# Side-chain replacements in a minibinder against the molecular chaperone Tir

A binder at this site had to cover aromatic and aliphatic side chains while accommodating the charged groups beside them. The target, the molecular chaperone Tir from Actinomycetes (possibly a single domain of it), presented a largely helical surface that mixed tryptophan, tyrosine and isoleucine with acidic and basic residues.

Target sequence: MAKSVFYSFHYDNDWWRVNTIKSMGVIEGQPVLDSQDWESVKRQGEDAIWAWIKRQMAGKDAVVVLVGSGTASRPWVRREIAYAWDNYIPLCGVRIHGLKNQNGQTDYSGTDPFSQVSLKGGGTIADYVQPYNSNGRDSQAVYADIKNTLPSLVANAYVRS

Starting minibinder, 63 residues: QSEEDKRAYNRAKYLFYKGIIQLMDLYDRRDQLSEAEYQRRRARLIREMDRYERIIQEYERSQ

Predicted starting complex, target first:
């Protein structure tokens, strides 16, 4: 049985890197919105997109946050993390800045998005979940490391108590 | 051809998903925009996304 996940990421900055992750073929990501869901988005706007996102997280093996340089700054990424946490959905992260973008460029390591989601009792989700950071020496080694490691990261994704 | 159609399908899926993210960003910035500018940007995104959605549906229907 192939594992399936919801990928949370910064599209504009990291879309090529995320396509690279999806093309590894080791983990199935969320599908494209179907036409019925798209009609709902046109009628209802933000509420329909959020409802769709929640449906994509339901029943998945994990929510996987793909962390680039700007991922923590995205309100929707923080909202998805908070939802996964509050609803006991397995949660993990992978730093992807070491992969090349469409122009052959790697990026800076970014702020940990889990550190940007506060807990009611104090602290942040970063106290429990840290994004995996490849030790690969170049982008090719980072690719190989992530490809080999991602299934186990999903299998061991953290579930709050 | 089959390969050309598949490339267009994959490109349309990519652009449609980009459109969803752009809508999410637009909703987050709504308080920073006039109603006219918000509606203009929203209408433009929906037009582009409708075009991509049609390409996706036509390809999937042919499978």
């Amino acid at each position: 049985m192939a594992k399936s996940v919801f990928y949370s990421f910064h599209y504009d900055n990291d879309w090529w890197r995320v396509n690279t992750i999806k093309s590894m073929g080791v983990i199935e990501g969320q599908p494209v919105l179907d036409s019925q869901d798209w009609e709902s988005v046109k009628r209802q706007g933000e509420d329909a997109i959020w409802a769709w996102i929640k449906r994509q997280m339901a029943g998945k093996d994990a929510v996987v946050v793909l962390v680039g340089s700007g991922t923590a700054s995205r309100p929707w990424v923080r909202r998805e993390i908070a939802y996964a946490w509050d609803n006991y959905i397995p949660l993990c992260g992978v730093r992807i800045h070491g992969l090349k973008n469409q122009n052959g460029q790697t990026d800076y390591s970014g702020t940990d998005p889990f550190s940007q989601v506060s807990l009611k009792g104090g602290g942040t989700i970063a106290d429990y979940v840290q994004p995996y950071n490849s030790n690969g020496r170049d982008s090719q080694a980072v690719y190989a490391d992530i490809k080999n490691t991602l299934p186990s990261l999903v299998a061991n994704a953290y579930v709050r108590s | 051809q089959s390969e050309e159609d598949k490339r267009a399908y994959n490109r349309a899926k990519y652009l449609f998903y980009k459109g969803i993210i752009q809508l999410m960003d637009l909703y987050d910035r709504r308080d920073q925009l006039s109603e006219a500018e918000y509606q203009r940007r929203r209408a433009r995104l929906i037009r582009e996304m409708d075009r991509y959605e049609r390409i996706i549906q036509e390809y999937e229907r042919s499978q």

The binder's first helix ran across target Y11, L33, W38, I49 and W76, while its second met target S35, W38 and K42. Every structure and outcome here reflects a computed view of the interface, and none was measured in a laboratory. Each trial modified the best design so far, called the parent, and replacements were carried forward only where stated.

## Trial 1: Y27Q

Y27Q scored about level with the parent. The first-helix tyrosine had lain against target G45, E46 and I49. Glutamine kept only E46 as a partner but added a hydrogen bond to its backbone, while binder L23 reached target I49 and binder D28 formed a salt bridge with target R79. These gains may have offset the missing ring.

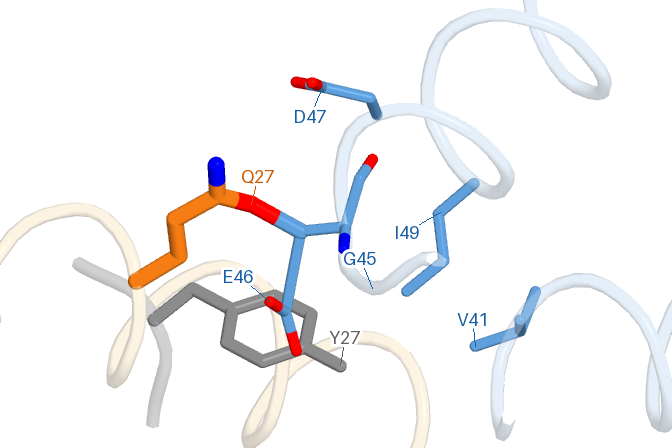
Y27Q near target G45, E46 and I49, with the old side chain in gray, the new one in orange and target residues in blue. Only one of the repeated predictions is pictured each time, with dashes for its possible hydrogen bonds; the text counts only contacts that most of the models share.

## Trial 2: F16Y and D28G

F16Y with D28G was strongly disfavored by the calculation. In the first helix, F16 had covered target V32, L33 and W38, and D28 had hydrogen-bonded to target W76. The variant could not be placed reliably on the target. A hydroxyl in a nonpolar patch and a helix-loosening glycine were both plausible causes.

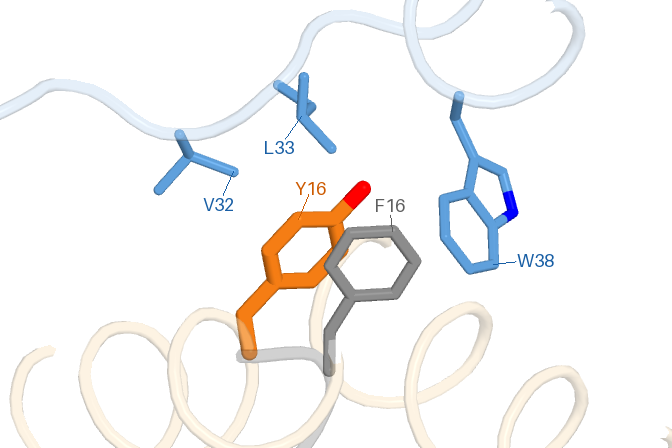
F16Y beside target V32, L33 and W38.

## Trial 3: I21N

I21N was predicted to stabilize the complex greatly, and the variant became the parent. Isoleucine in the first helix had rested against target Y11. Asparagine kept that contact and added a hydrogen bond to target R74, which also no longer lay near the like-charged binder R29. A small amide probably suited this boundary between a ring and a charge better than a hydrocarbon did.

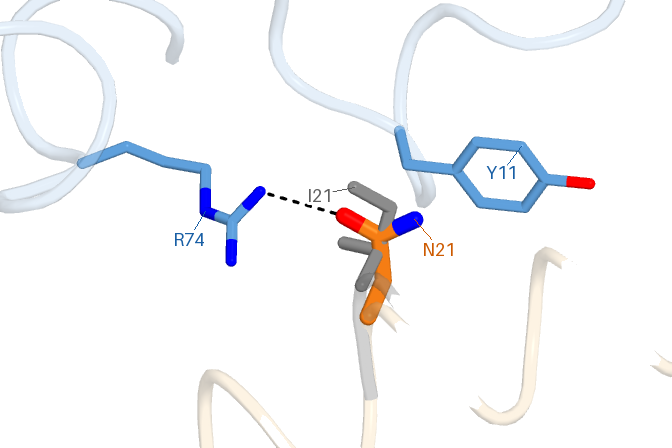
I21N with target Y11 and R74.

## Trial 4: D28Q and D50I

D28Q and D50I together scored far below the parent. Binder D28 had touched target P75 and hydrogen-bonded to W76, while D50, in the second helix, had made a hydrogen bond to target W38 and a salt bridge with K42. No dependable binding arrangement emerged for the variant. Isoleucine could supply neither polar interaction, although its effect was not separated from that of the glutamine.

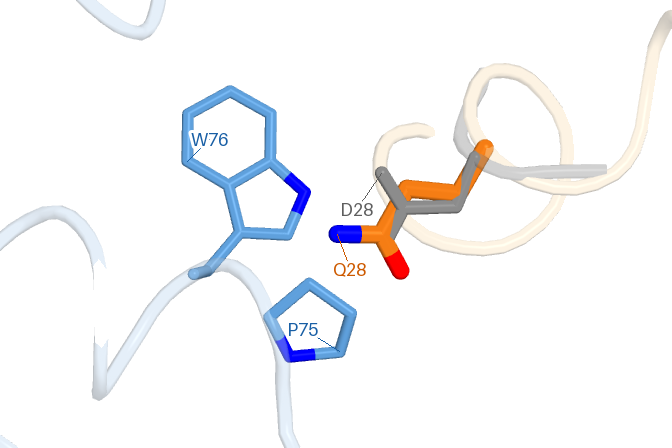
D28Q near target P75 and W76, with the variant laid onto the earlier design's pose.

## Trial 5: I20R and R42H

The variant carrying I20R and R42H was expected to be a much weaker binder. In the first helix, I20 had contacted target L33 and W38, whereas arginine retained only L33. In the second, histidine lost R42's hydrogen bond to the backbone of target K42 and found no lasting partner. Either the charge in a hydrophobic patch or the shorter reach could have been costly.

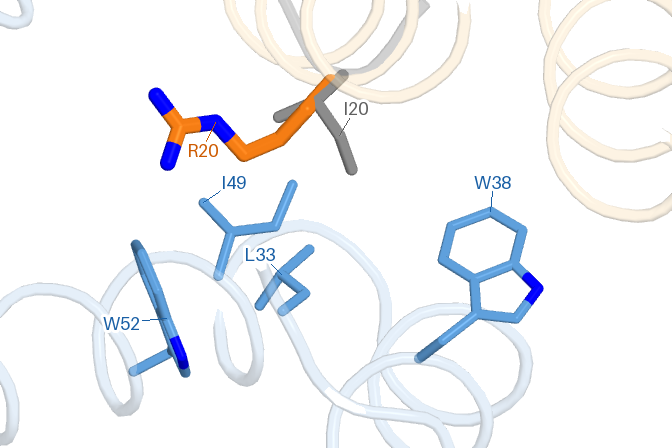
I20R among target L33, W38, I49 and W52.

## Trial 6: D25N

D25N left the predicted stability essentially unchanged. The first-helix aspartate had formed a salt bridge with target R74 while lying near the like-charged D12. Asparagine hydrogen-bonded to both target residues, so relief from repulsion may have balanced the loss of the ion pair.

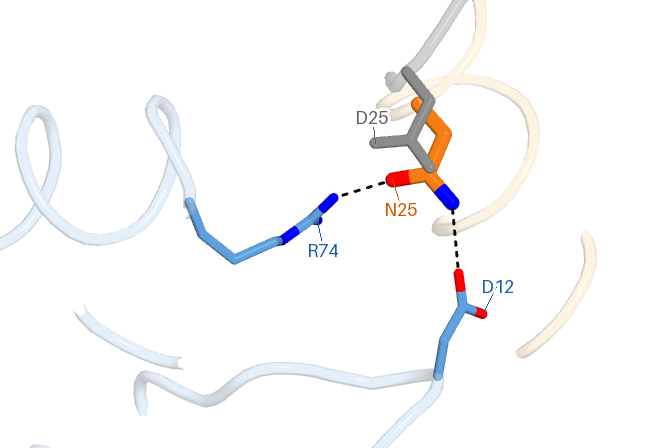
D25N with target D12 and R74.

## Trial 7: I46H

The calculation favored I46H, and it was carried forward. Both side chains sat against target W38 and K42 from the second helix, so the contacts did not explain the gain. A flat, polar ring may have been a better neighbor for an indole and a lysine.

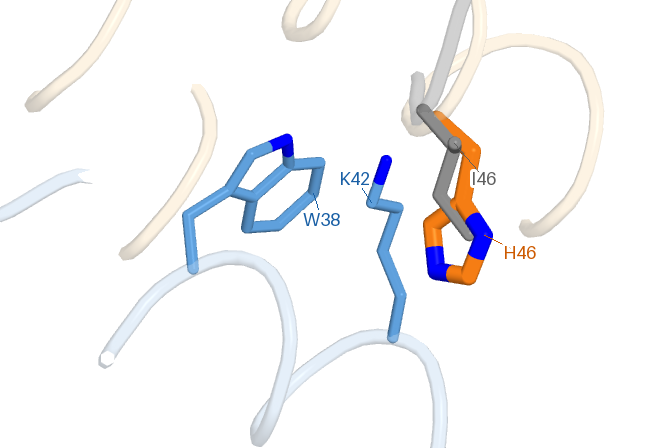
I46H beside target W38 and K42.

## Trial 8: Y17E and H46Y

Y17E with H46Y was neither favored nor disfavored. Binder Y17, in the first helix, had contacted target Y11, V32 and L33 and hydrogen-bonded to the L33 backbone. Glutamate kept Y11 and gained a salt bridge with target K22, perhaps an even trade. Tyrosine at binder position 46 retained target W38 and K42, while binder R42 lost its hydrogen bond to the target backbone.

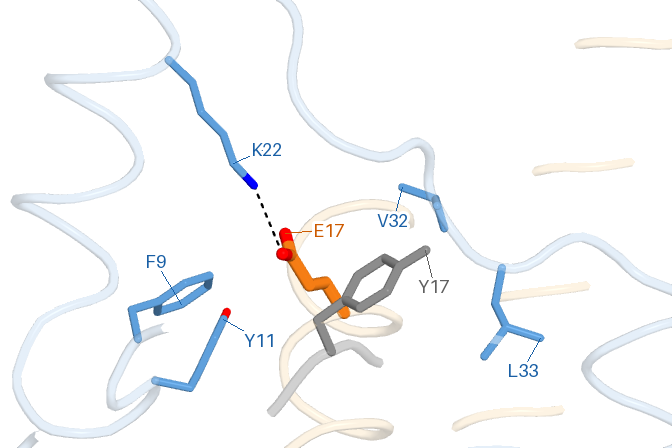
Y17E among target Y11, K22, V32 and L33.

## Trial 9: M24V and R42A

M24V and R42A were predicted to destabilize the complex severely. Valine still touched target I49 and W76 from the first helix, but the backbone hydrogen bond between binder position 24 and W76 disappeared, as did binder D28's contacts with target P75 and W76. Alanine could not reach target K42 as arginine had. A β-branched valine may have disturbed the fit around W76, though neither replacement was tested alone.

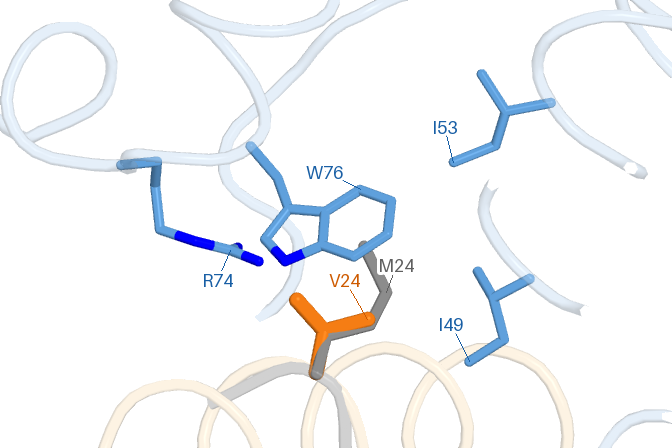
M24V near target I49, I53, R74 and W76.

## Trial 10: Y27V and E53L

Y27V with E53L scored far below the parent. Valine kept target E46 but gave up G45 and I49, and binder M24 and D28 lost their hydrogen bonds to target W76. In the second helix, leucine kept glutamate's contact with target W38 and added S35. The losses clustered around the valine, which suggested, without establishing, that the trouble lay there.

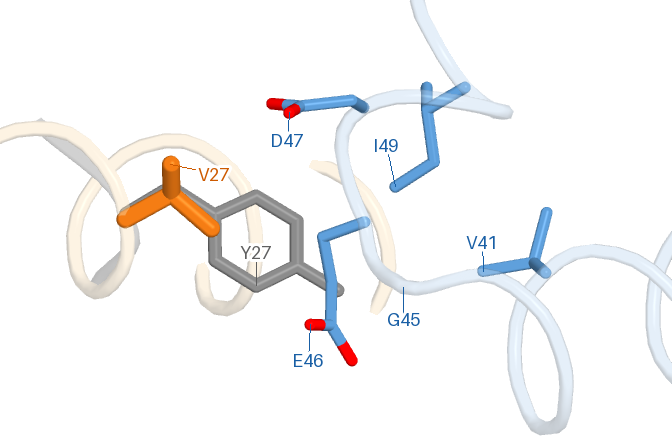
Y27V near target G45, E46 and I49.

## Trial 11: L23Y and Y27F

The calculation strongly disfavored L23Y with Y27F, both in the first helix. Binder position 23 moved from target W38 to V41 and I49, and phenylalanine retained only target E46. Binder R42 also lost its bond to the target backbone. Glutamine had been tolerated at position 27, so crowding by the larger Y23 was a reasonable but unproven explanation.

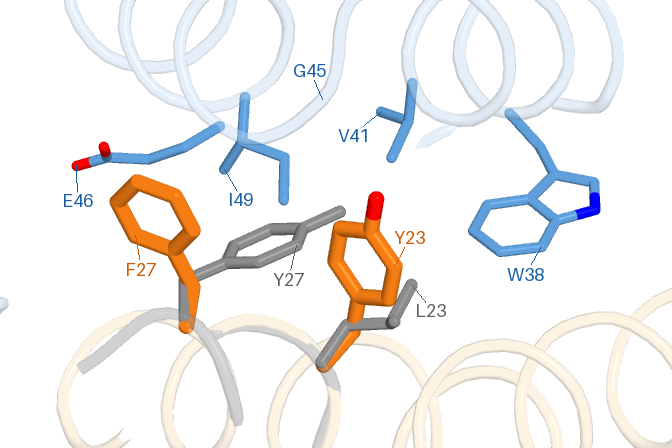
L23Y and Y27F with target W38, V41, E46 and I49.

## Trial 12: I20L

I20L made no appreciable difference to predicted binding. Isoleucine had touched target W38 in this parent, whereas leucine lay against L33 and I49. The hydrophobic patch appeared to accept either aliphatic shape.

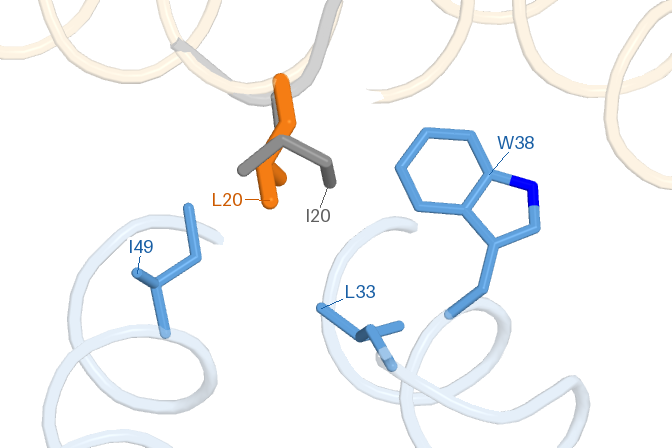
I20L among target L33, W38 and I49.

## Trial 13: N21I

N21I, which restored the starting residue, was expected to give a much weaker binder. Both side chains touched target Y11, and asparagine's hydrogen bond to target R74 was absent from this parent's model, so the local contacts did not explain the drop. Elsewhere, binder E53 came near the like-charged target E39. The outcome nevertheless agreed with trial 3 in preferring the amide.

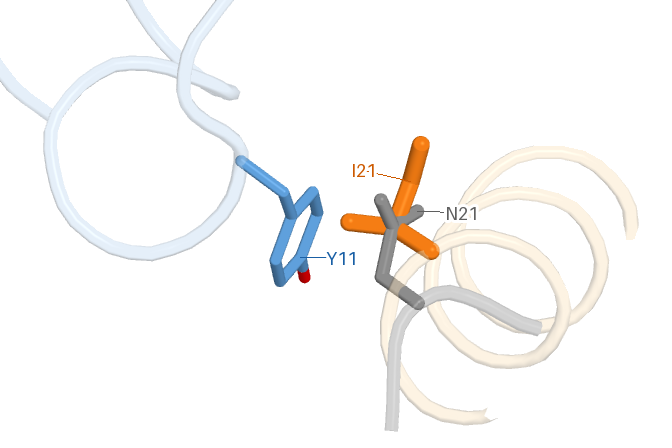
N21I beside target Y11.

## Trial 14: D28E

D28E scored about the same as the parent. Glutamate kept the contact with target P75, leaned on W76 instead of hydrogen-bonding to it, and approached the like-charged E46. The extra methylene may have supplied enough packing to compensate.

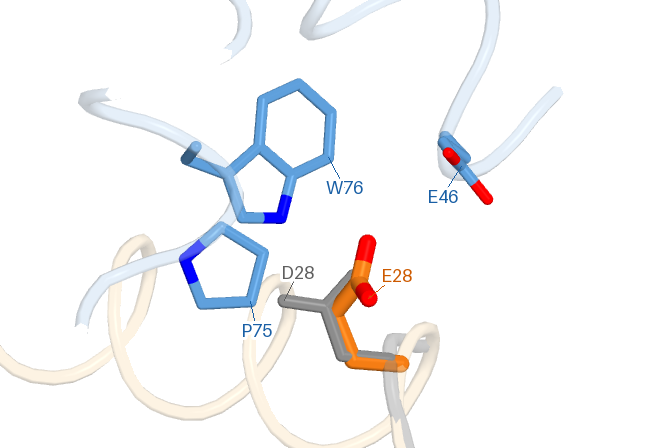
D28E with target E46, P75 and W76.

## Trial 15: Y14F and Y17D

Y14F with Y17D scored above the parent, and both first-helix replacements were kept. Phenylalanine stayed against target W15 but lost tyrosine's packing and backbone hydrogen bond with target Y11. Aspartate only grazed target Y11 and V32 and no longer engaged L33. Elsewhere, binder F16 gained target V32, binder E53 gained S35, and binder D25 was no longer close to target D12. The local losses did not explain the improvement, which may have come from a small resettling of the binder.

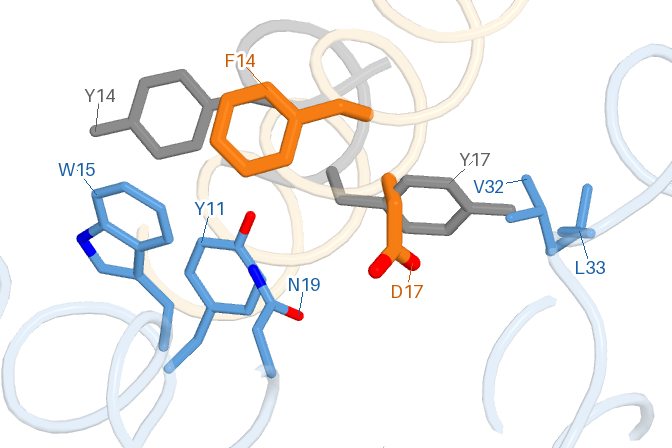
Y17D and Y14F near target Y11, W15, V32 and L33.

## Trial 16: K18R

K18R was predicted to leave the complex about as stable as before. Arginine lay against target Y11 from the first helix just as lysine had, consistent with an exchange between long, positively charged side chains. Binder D25 again came close to target D12.

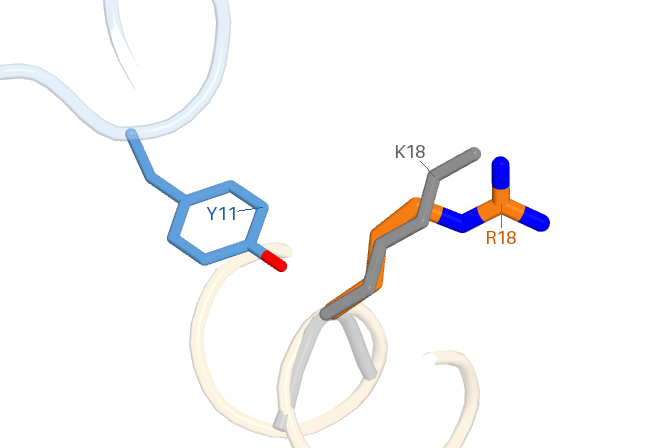
K18R beside target Y11.

## Trial 17: S2T and I20L

S2T with I20L scored on a par with the parent. Neither serine nor threonine, near the binder's N-terminus, had a persistent target partner. Leucine kept target L33 and exchanged W38 for I49, much as in trial 12.

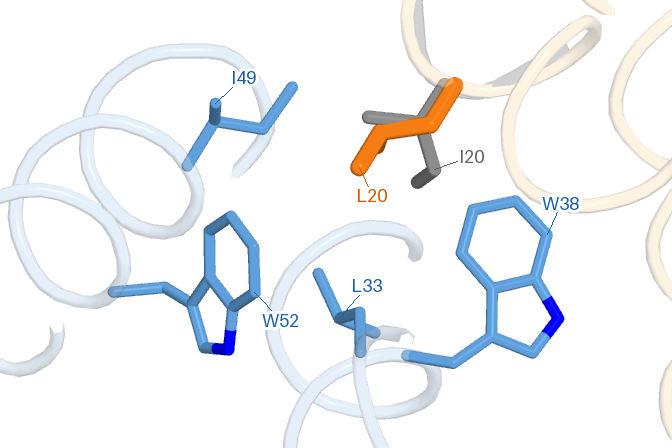
I20L with target L33, W38, I49 and W52.

## Trial 18: K18R and E53M

K18R and E53M were predicted to stabilize the complex, and both entered the parent. Arginine again rested on target Y11. Methionine gave up glutamate's hydrogen bond to target S35 but spread across D34, S35 and W38, and binder D50 gained packing against target K42. Because K18R alone had been neutral in the same parent, the gain probably came from E53M, whose flexible, uncharged chain may have better suited a tryptophan flanked by acids.

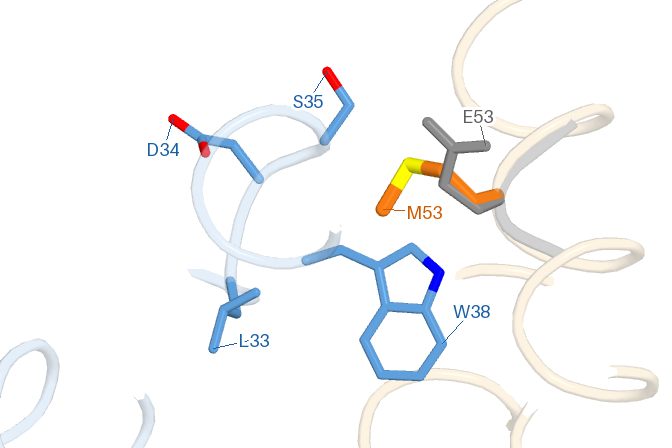
E53M near target D34, S35 and W38.

## Trial 19: R18P

R18P was disfavored by the calculation. Proline still touched target Y11, so no lost partner accounted for the decline. It lacks a backbone amide hydrogen and probably strained the binder's first helix.

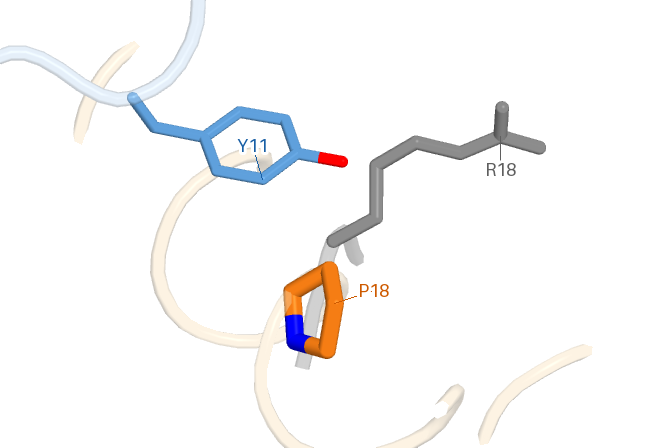
R18P beside target Y11.

## The resulting design

The best design came from trial 18 and carried Y14F, Y17D, K18R, I21N, I46H and E53M. It scored far above the start, and its interface was predicted with confidence.

Final sequence: QSEEDKRAYNRAKFLFDRGINQLMDLYDRRDQLSEAEYQRRRARLHREMDRYMRIIQEYERSQ

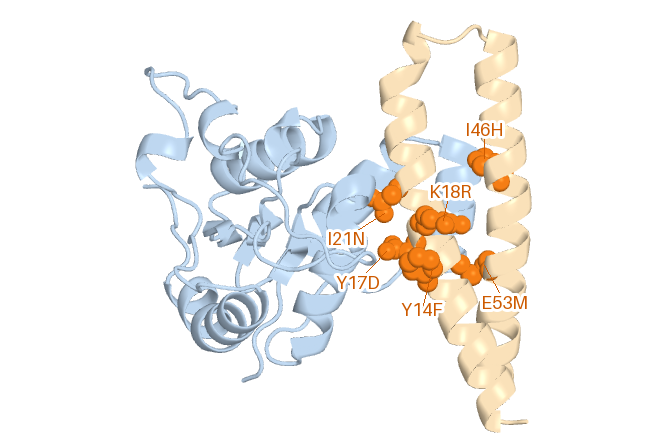
The whole final complex, with the target in pale blue, the binder in pale orange and side chains that differ from the start as orange spheres.

## What this target wants from a binder

The predictions favored a nonpolar center, with binder F16, I20, L23, M49 and M53 around target W38 and binder M24 against target I49 and W76. Leucine served equally well at position 20. Histidine was preferred to isoleucine at 46, and methionine apparently to glutamate at 53.

Around that center, the predictions favored polar side chains. The clearest preference was for asparagine at binder position 21, beside target Y11 and R74. Position 25 accepted aspartate or asparagine, 27 tyrosine or glutamine, and 28 either acid. The best design also kept D50 and R42 against target K42, while binder F14 and D17 were favored as a pair.

The calculations argued directly against isoleucine at binder position 21 and proline at 18. They also disfavored variants with charged or hydroxyl-bearing replacements at 16, 20 or 23, valine at 24 or 27, a shortened residue at 42, or no acid at 28 or 50. Those warnings came from paired replacements, so each individual contribution remained uncertain.